The target's surface here is a thicket of positive charge. R93, R97, R100 and R101 line up along a helix, with R77 on a neighboring strand and K32 on another helix, while acidic residues (D94, E104, D105) sit among them. A binder has to offer negative charge to the basic groups without pushing it against the acidic ones, and it also needs flat, greasy side chains to cover the long arginine stems. The target is an HPF/RaiA family ribosome-associated protein from Limnohabitans sp., a family known for binding ribosomes and helping to keep them dormant. The sequence used may be a single domain of it.

Target sequence: MSNHKPISLQVIFRDLDVSQALEAKVREKIDKLGQFYPNIESCRVVIEQLHKHQQRGKHFRVLIDLKVPGHELIAEREPDQNPAYTDVYVALRDAFRAMRRQLEDLVHRQQGHTKHHILV

The binder is a nanobody, numbered sequentially along the chain shown rather than by an antibody scheme.

Starting nanobody: QVQLVESGGGLVQSGDSLRLSCTASGRTFGISFMGWYRQAPGKRRELVADISLYGMTDYADSVKGRFTISRDNTKDTVYLQMNSLKPEDTAVYYCNAFDDSKGRDYWGKGTQVTVSS

Co-folded model of the target and the binder:
């Protein structure tokens, strides 16, 4: 298990078994972010299973801690935000959407709103 | 409150193309992502594609190279061009918008896409 060159990644499972499928999905998501922002220094993802005190069933929280030069970005999704977070893949996707938004905002500010010439 | 209206679904043959559109209306300030999900009978709703305000796209592996998402911010409209359709693409397609100011998703009613062989 070696990290690939683009991004150092650590995935932490709290109160659930390690899942290679979840790790693979996280690597897919972070690699895509690296295509658009190659200066990501490291990423830590925490996936936590929560036991609902008044309801049966599993609920999930996902936290993403992304380090880039000069900044640390945090994105988190918790069961209170969306009852669909009984599906860990929904929670993971939404956490990465939030992180993607924050990263895009940061890149936009660093460029001073100057548009790049990009072929469509 | 944001309303999403989809159009463009239908019944087509394998190999055909369709173009879906979805227009957001209401208080659309703060919408940062628009996209498409699909749900086949008995299956979970899955991401097909989404696109940010800045044009960054994400696609499900199963549709890469066949589907293209695009966005017209002047009309608050997102499009999904679906080429080389397969029976496996048969589903209800739902428009999605993510509102950063509220931290919430909005969903359309869905439009049926049926691909026969």
């Amino acid at each position: 298990m070696s990290n690939h060159k683009p991004i150092s990644l650590q995935v932490i499972f709290r109160d659930l078994d390690v899942s290679q499928a979840l790790e693979a999905k996280v690597r897919e998501k972070i690699d895509k972010l690296g295509q658009f922002y190659p200066n990501i220094e490291s990423c830590r993802v925490v996936i936590e299973q929560l036991h609902k005190h008044q309801q049966r069933g599993k609920h999930f929280r996902v936290l993403i801690d992304l380090k880039v030069p000069g900044h640390e970005l945090i994105a988190e999704r918790e069961p209170d935000q969306n009852p669909a977070y009984t599906d860990v893949y929904v929670a993971l996707r939404d956490a990465f959407r939030a992180m993607r938004r924050q990263l895009e905002d940061l890149v936009h500010r660093q460029q001073g709103h100057t548009k790049h010439h990009i072929l469509v | 409150q944001v309303q999403l209206v989809e159009s463009g679904g239908g019944l087509v043959q394998s190999g055909d193309s369709l173009r879906l559109s979805c227009t957001a209306s209401g208080r659309t300030f703060g919408i940062s992502f628009m996209g498409w999900y699909r749900q086949a009978p008995g299956k979970r709703r899955e991401l097909v594609a989404d696109i940010s305000l800045y044009g960054m796209t994400d696609y499900a592996d199963s549709v890469k190279g066949r589907f293209t998402i695009s966005r017209d911010n002047t009309k608050d409209t997102v499009y999904l061009q679906m080429n080389s359709l397969k029976p496996e693409d048969t589903a209800v397609y739902y428009c999605n918008a993510f509102d950063d100011s509220k931290g919430r998703d909005y969903w359309g009613k869905g439009t049926q896409v049926t691909v026969s062989s």

Structures and binding changes alike were computed; none was measured.

In the starting model, the binder's D50, D100 and D105 formed salt bridges with the target's R100, R101 and R97, respectively, and its D58 paired with K32. F33 in CDR1 and F98 in CDR3 lay against arginines, while Y54 in CDR2 covered E104 and H108 and hydrogen-bonded to the target's D105. M56, also in CDR2, sat over L33, F36, R100 and E104. Each round below was tried on the running best at that point.

## Round 1: Y59->L

Taken on its own, Y59->L was predicted to be about neutral for binding, and the running best stayed as it was. Y59 is in CDR2, at the edge of the interface, where it made only a glancing contact with the target's K32. L59 did the same. Exchanging an aromatic side chain for a smaller greasy one probably mattered little because so little of it met the target.

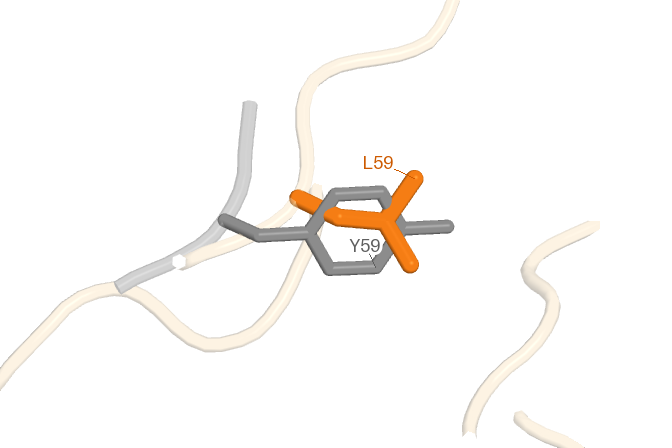
Close-up of Y59->L, with the old side chain in gray and the new one in orange; no target residue (blue) is close enough to be drawn. Dashes in these pictures mark polar contacts in a single prediction; the description keeps to bonds found in a majority of the models.

## Round 2: F98->W and D105->H

Should F98->W and D105->H be adopted together, the target is predicted to be held far more weakly, so neither was kept. Both positions are in CDR3. F98 had rested on the target's R97, and the binder's D105 had formed a salt bridge with that same arginine, despite lying close to the target's D94. The model could not place the double variant reliably, so its new contacts can't be read. One likely contributor is the loss of the negative charge at 105, which had answered R97, but the pair was not separated.

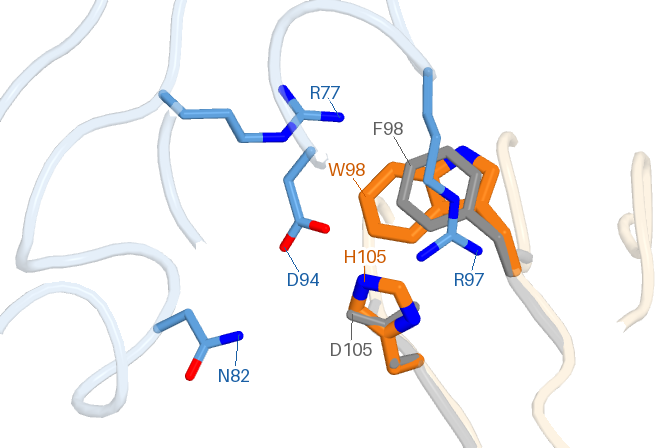
Close-up of F98->W and D105->H, the variant laid onto the earlier design's pose, with target residues R77, N82, D94 and R97.

## Round 3: F33->I and Y54->R

Modeling suggested that, upon F33->I and Y54->R, the binder lost a great deal of affinity for the target; the running best was unchanged. F33, in CDR1, had covered R97 and R100. Y54, in CDR2, had packed against E104 and H108 and hydrogen-bonded to the target's D105. No dependable pose came back for the variant. An arginine at 54 might look attractive beside E104 and D105, so charge matching alone evidently did not rescue the pair. Which swap did more harm is unclear.

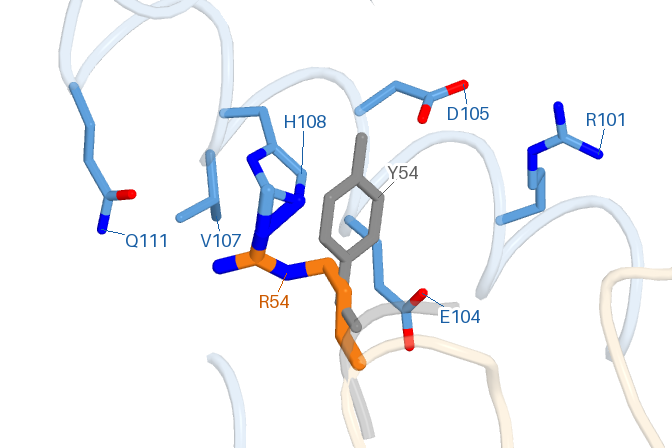
Close-up of Y54->R, with target residues R101, E104, D105, V107, H108 and Q111.

## Round 4: S32->F

Predicted affinity for the target after S32->F: greatly improved. F32 was carried forward into the running best. S32, in CDR1, had made only slight contact with the target's R101; F32 packed against both R101 and E104. The model also lost two hydrogen bonds to R97, from the binder's Y37 and N96. The likeliest reading is that the broad aromatic surface, lying over the neighboring side chains, was worth more than those bonds.

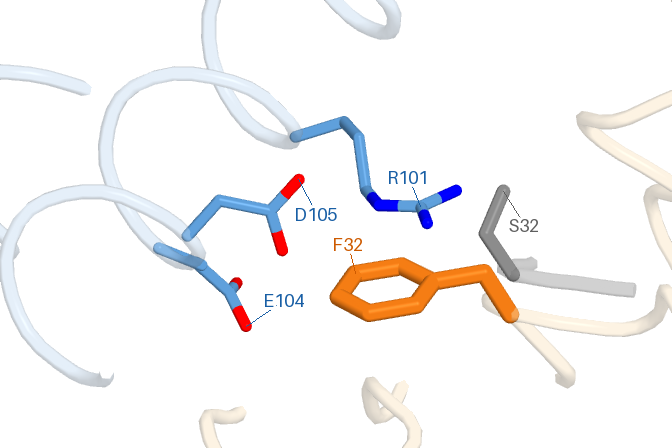
Close-up of S32->F, with target residues R101, E104 and D105.

## Round 5: M56->H and G103->K

Under M56->H and G103->K, the predicted affinity of this binder moved upward, and both swaps joined the running best. In CDR2, H56 kept what M56 had: packing against F36 and E104, and a hydrogen bond from its backbone to R100. In CDR3, G103 had no steady contact, and K103 only grazed the target's R77. A salt bridge between the binder's framework residue R44 and the target's D87 disappeared. These contacts do not explain the gain, and it can't be assigned to either swap.

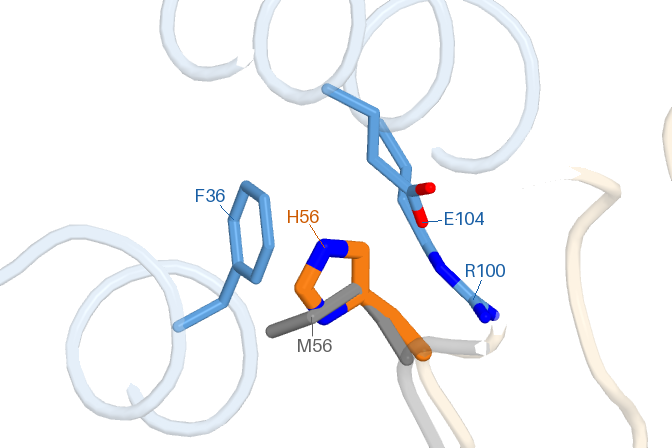
Close-up of M56->H, with target residues F36, R100 and E104.

## Round 6: F32->W and T57->Q

With F32->W and T57->Q introduced, the predicted affinity of the binder for the target fell, and F32 and T57 were retained. In CDR1, W32 still packed against R101 but no longer against E104. In CDR2, Q57 touched R100 as lightly as T57 had. The model regained the R44 to D87 salt bridge and a hydrogen bond from N96 to R97, yet still came out behind. The larger indole may fit less well beside E104, though the two swaps were tested only together.

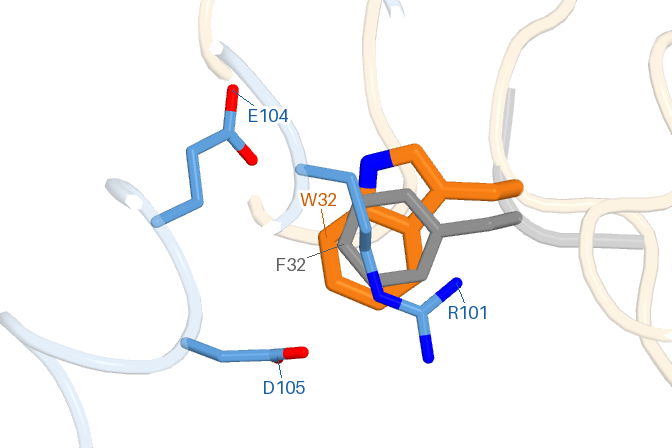
Close-up of F32->W, with target residues R101, E104 and D105.

## Round 7: Y59->E and D105->E

Taken together, Y59->E and D105->E appeared to be binding-neutral in the predictions, and the running best stood. E59 kept the hydrogen bond from its backbone to the target's K32, a contact that does not depend directly on the side chain. In CDR3, E105 reproduced the salt bridges that the binder's D105 made with R93 and R97, along with its uneasy closeness to the target's D94. Keeping the negative charge at 105 is probably why the longer acid was tolerated.

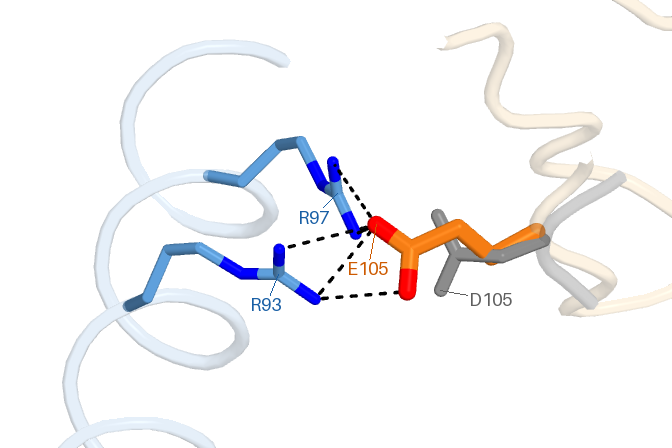
Close-up of D105->E, with target residues R93 and R97.

## Round 8: F33->E and F98->E

Should F33->E and F98->E be adopted, the target is expected to be held much more weakly; both phenylalanines stayed. In the running best, F33 covered R97, R100 and R101, and F98 lay against R97. The variant had no pose worth trusting. Glutamates facing arginines sound sensible on charge alone, but this pair also gave up two aromatic surfaces, and losing the one at 33 may have cost more than the new charges returned. The round does not separate the two positions.

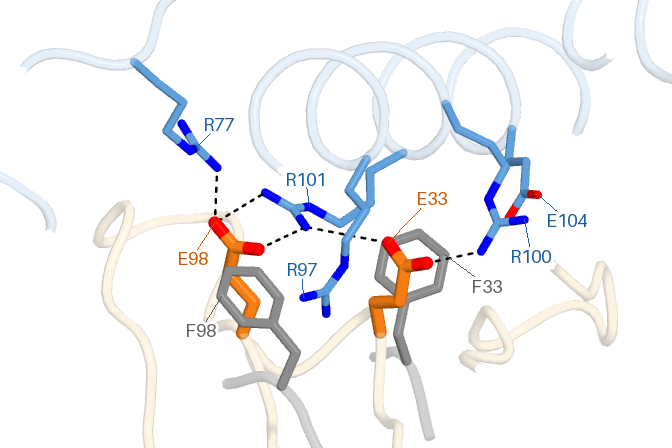
Close-up of F33->E and F98->E, with target residues R77, R97, R100, R101 and E104.

## Round 9: F33->L and Y54->D

Modeling suggested that, upon F33->L and Y54->D, the binder lost much of its affinity for the target, and the running best was left alone. L33 would be greasy but not aromatic. D54 would replace a ring that packed on E104 and H108 with a short acid. The predicted pose was too uncertain to show what replaced the old contacts. A plausible contributor is repulsion between D54 and the target's E104 and D105, although the change at 33 is mixed in.

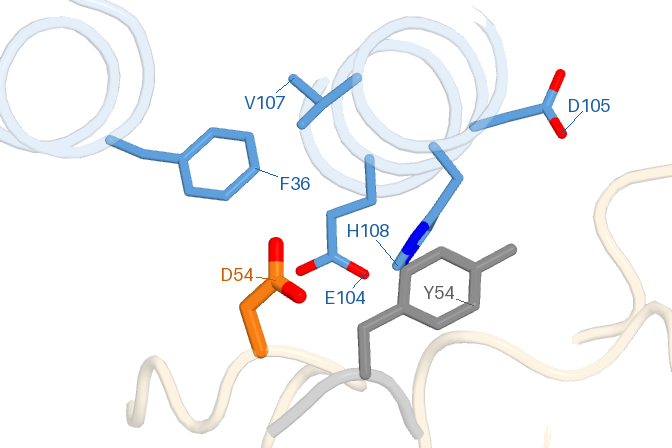
Close-up of Y54->D, with target residues F36, E104, D105, V107 and H108.

## Round 10: F33->I

Predicted affinity for the target after F33->I: reduced. F33 was kept. This time the swap was alone, and the pose was readable. I33 still packed against R97 and R100 but lost R101. Elsewhere the binder gained packing of D58 on K32 and of K103 on Q81, plus a hydrogen bond from N96 to R97, none of which made up the difference. The branched aliphatic side chain probably can't cover the arginine cluster as a flat ring does.

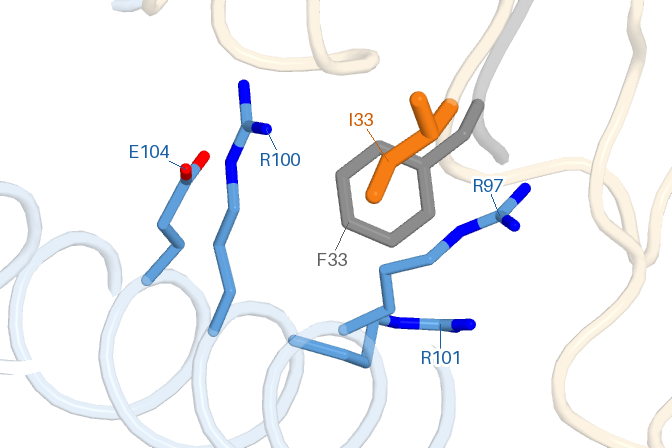
Close-up of F33->I, with target residues R97, R100, R101 and E104.

## Round 11: H56->Y and D58->N

Under H56->Y and D58->N, the predicted affinity of this binder hardly moved, and the running best was not replaced. Y56 still packed on F36 and E104, but its backbone hydrogen bond to R100 was gone. N58 lost the salt bridge with K32, keeping only light contact there and with R100. D50's salt bridge with R100 and F32's packing on E104 also went, while R44 paired with D87 and the backbone of T57 bonded to R100. Gains and losses may simply have offset each other.

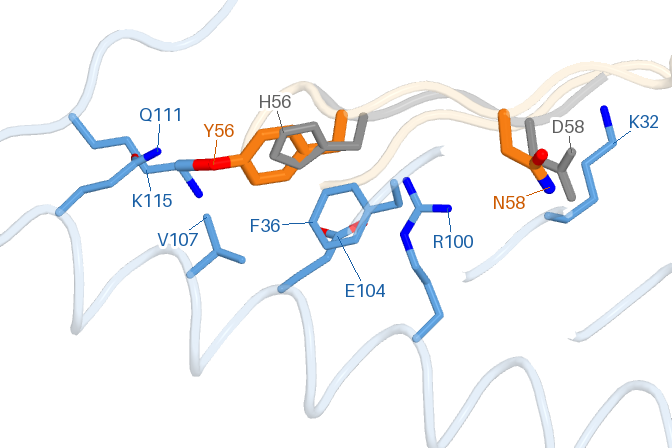
Close-up of H56->Y and D58->N, with target residues K32, F36, R100, E104, V107, Q111 and K115.

## Round 12: Y54->H and N96->R

With Y54->H and N96->R introduced, the affinity of the binder for the target was predicted to fall steeply, so the running best held. Y54 had its packing on E104 and H108 and its hydrogen bond to the target's D105; N96, in CDR3, was only brushing R97. The model did not settle on a believable arrangement for the variant. R96 would bring positive charge up to a positively charged neighbor, a likely source of trouble, but H54 can't be cleared.

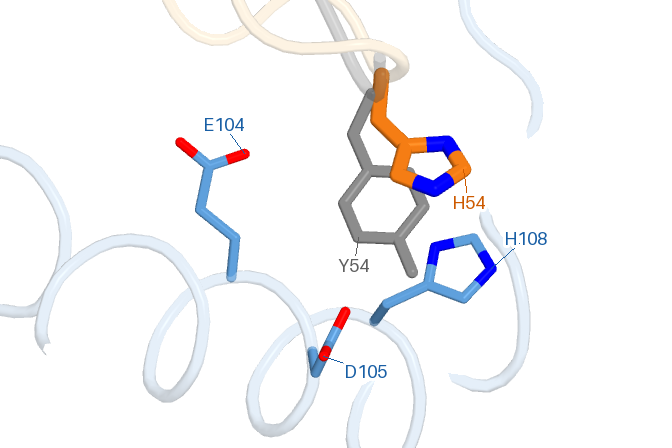
Close-up of Y54->H, the variant laid onto the earlier design's pose, with target residues E104, D105 and H108.

## Round 13: D50->E

Taken on its own, D50->E appeared to disfavor binding in the predictions, and D50 was retained. This CDR2 aspartate made a salt bridge with R100. E50, one carbon longer, paired with R97 instead, and the backbone hydrogen bond from H56 to R100 was lost. N96 gained a hydrogen bond to R97. The charge was unchanged, so the extra length is the likely culprit, having moved the pairing to a different arginine.

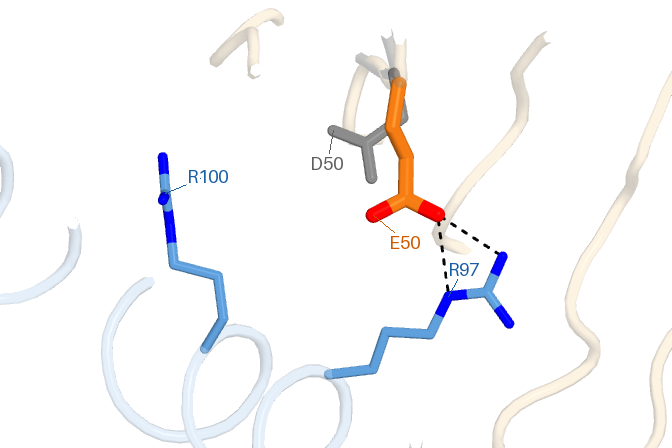
Close-up of D50->E, with target residues R97 and R100.

## Round 14: Y54->F and Y59->F

Should Y54->F and Y59->F be adopted, the target is predicted to be held more weakly; both tyrosines stayed. F54 kept the packing against E104 and H108 but lost the hydrogen bond to the target's D105. F59 kept its backbone hydrogen bond to K32, and R44 regained its salt bridge with D87. The missing hydroxyl at 54 is the likelier cause, since position 59 had accepted leucine alone without a predicted penalty.

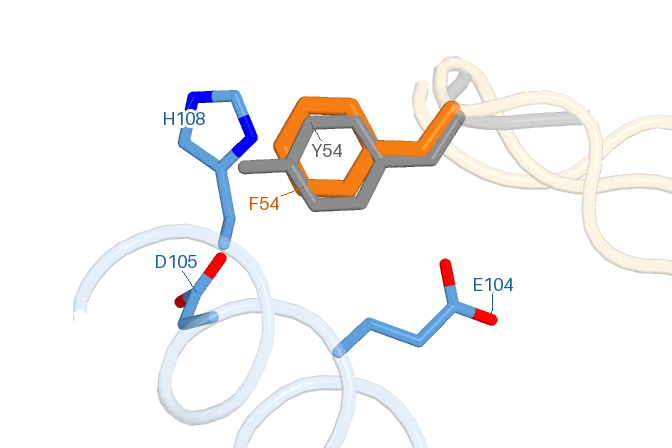
Close-up of Y54->F, with target residues E104, D105 and H108.

## Round 15: Y54->T and D105->E

Modeling suggested that, upon Y54->T and D105->E, the binder lost affinity for the target by a wide margin, and neither swap was kept. T54 formed a hydrogen bond to E104 but lost the packing on E104 and H108 and the bond to the target's D105. E105 held the same salt bridges to R93 and R97 as before. Because D105->E had been neutral alongside Y59->E, suspicion falls on T54, which is too small to replace the tyrosine ring.

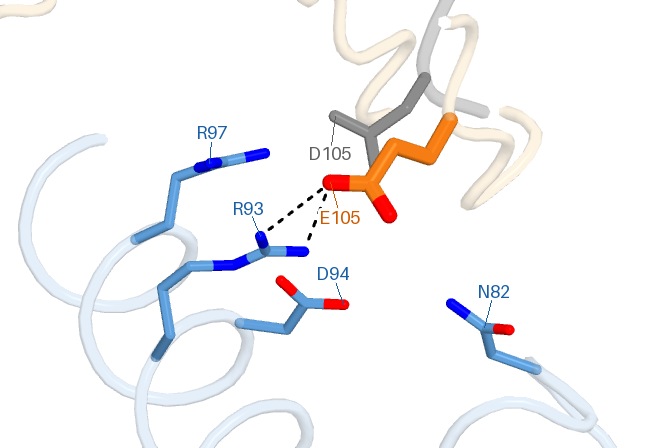
Close-up of D105->E, with target residues N82, R93, D94 and R97.

## Round 16: F98->G and K103->Q

Predicted affinity for the target after F98->G and K103->Q: improved. Both swaps entered the running best. G98 gave up the packing on R97, keeping only a trace of contact. Q103 packed on R77 and Q81 and hydrogen-bonded to Q81, where K103 had merely grazed R77. N96 gained hydrogen bonds to R93 and R97, and R44 paired with D87 again. A neutral, polar side chain probably suits the space beside R77 better than a positive one, but the share owed to G98 is unknown.

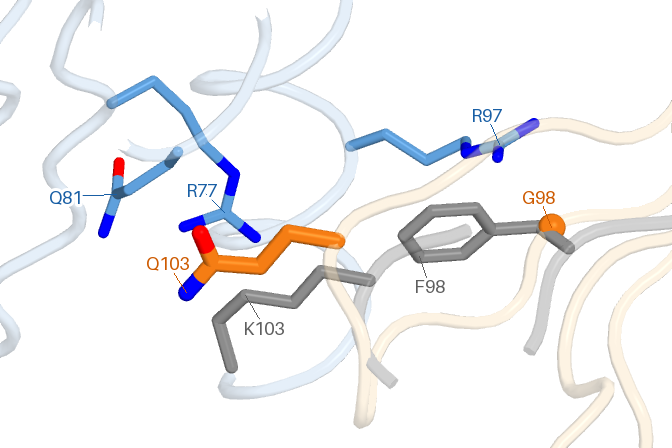
Close-up of F98->G and K103->Q, with target residues R77, Q81 and R97.

## Round 17: F33->Y and S52->D

Under F33->Y and S52->D, the predicted affinity of this binder moved sharply downward, and the running best stayed put. F33 had covered R97, R100 and R101, and S52, in CDR2, had hydrogen-bonded to E104. The variant's placement was too doubtful to interpret. D52 would set one negative charge against another at E104, which may well have hurt; whether the added hydroxyl at 33 also did can't be told from this pair.

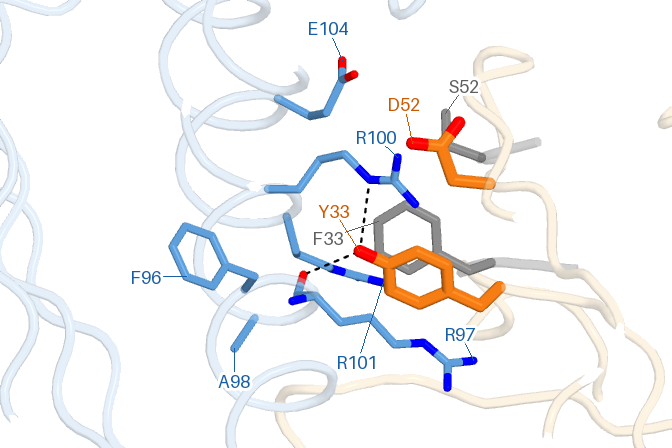
Close-up of F33->Y and S52->D, with target residues F96, R97, A98, R100, R101 and E104.

## Round 18: F33->R and D58->N

With F33->R and D58->N introduced, the affinity of the binder for the target was predicted to fall heavily, and both original residues were kept. R33 would replace an aromatic cover over R97, R100 and R101 with a fourth positive charge. N58 would give up the salt bridge with K32. The model offered no reliable pose. Repulsion at 33 is the likelier problem, because D58->N had been tolerated alongside H56->Y.

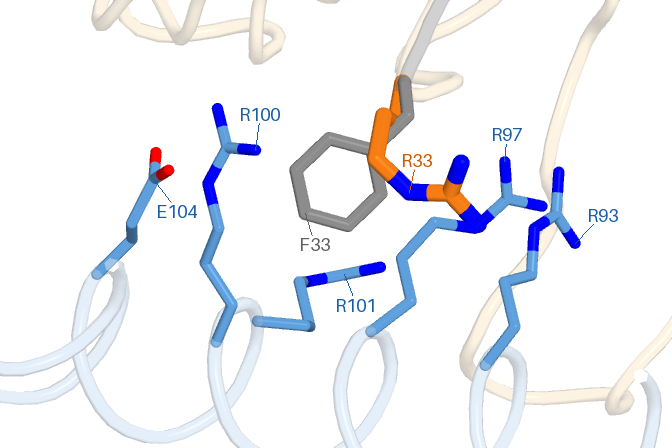
Close-up of F33->R, the variant laid onto the earlier design's pose, with target residues R93, R97, R100, R101 and E104.

## The final design and what this target wants

The overall best was the design from round 16, carrying S32->F, M56->H, F98->G and G103->Q relative to the start. It was predicted to bind far better than the starting nanobody, with a confidently modeled interface.

Final nanobody: QVQLVESGGGLVQSGDSLRLSCTASGRTFGIFFMGWYRQAPGKRRELVADISLYGHTDYADSVKGRFTISRDNTKDTVYLQMNSLKPEDTAVYYCNAGDDSKQRDYWGKGTQVTVSS

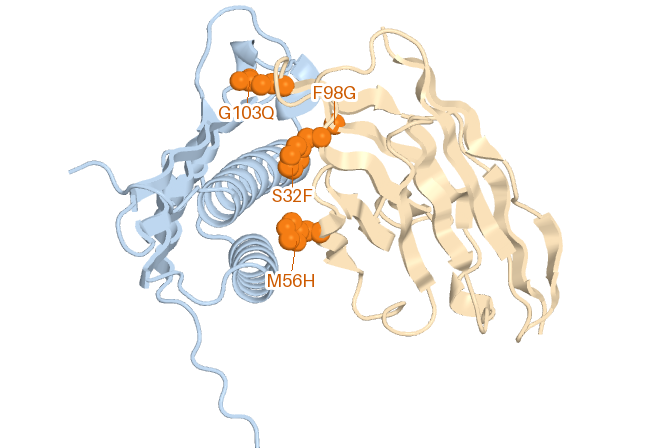
The whole final complex, with the target in pale blue, the binder in pale orange, and the side chains that differ from the start as orange spheres.

The predictions favor aromatic cover over the arginine helix, held in place by well-chosen acids. Phenylalanine at 32 gave a large predicted gain by itself, packing on R101 and E104. Phenylalanine at 33 covers R97, R100 and R101; isoleucine alone was worse, and every other replacement there came in a losing pair. Tyrosine at 54 looks best kept whole, with its ring against E104 and H108 and its hydrogen bond to the target's D105. All five alternatives lost, though always with a partner swap.

For charge, aspartate at 50 is favored over glutamate for reaching R100. Position 105 appears to need an acid for R93 and R97, and either length seemed acceptable. Glutamine at 103 suits R77 and Q81, with the caveat that it arrived together with glycine at 98. That glycine suggests an aromatic at 98 is not essential.

Positions 56 and 59 look forgiving, and 58 may be too, so they are reasonable places to tune other properties. The main things to avoid are extra positive charge facing the arginines, new acids facing E104 and D105, and trading the aromatic rings at 33 or 54 for charge alone.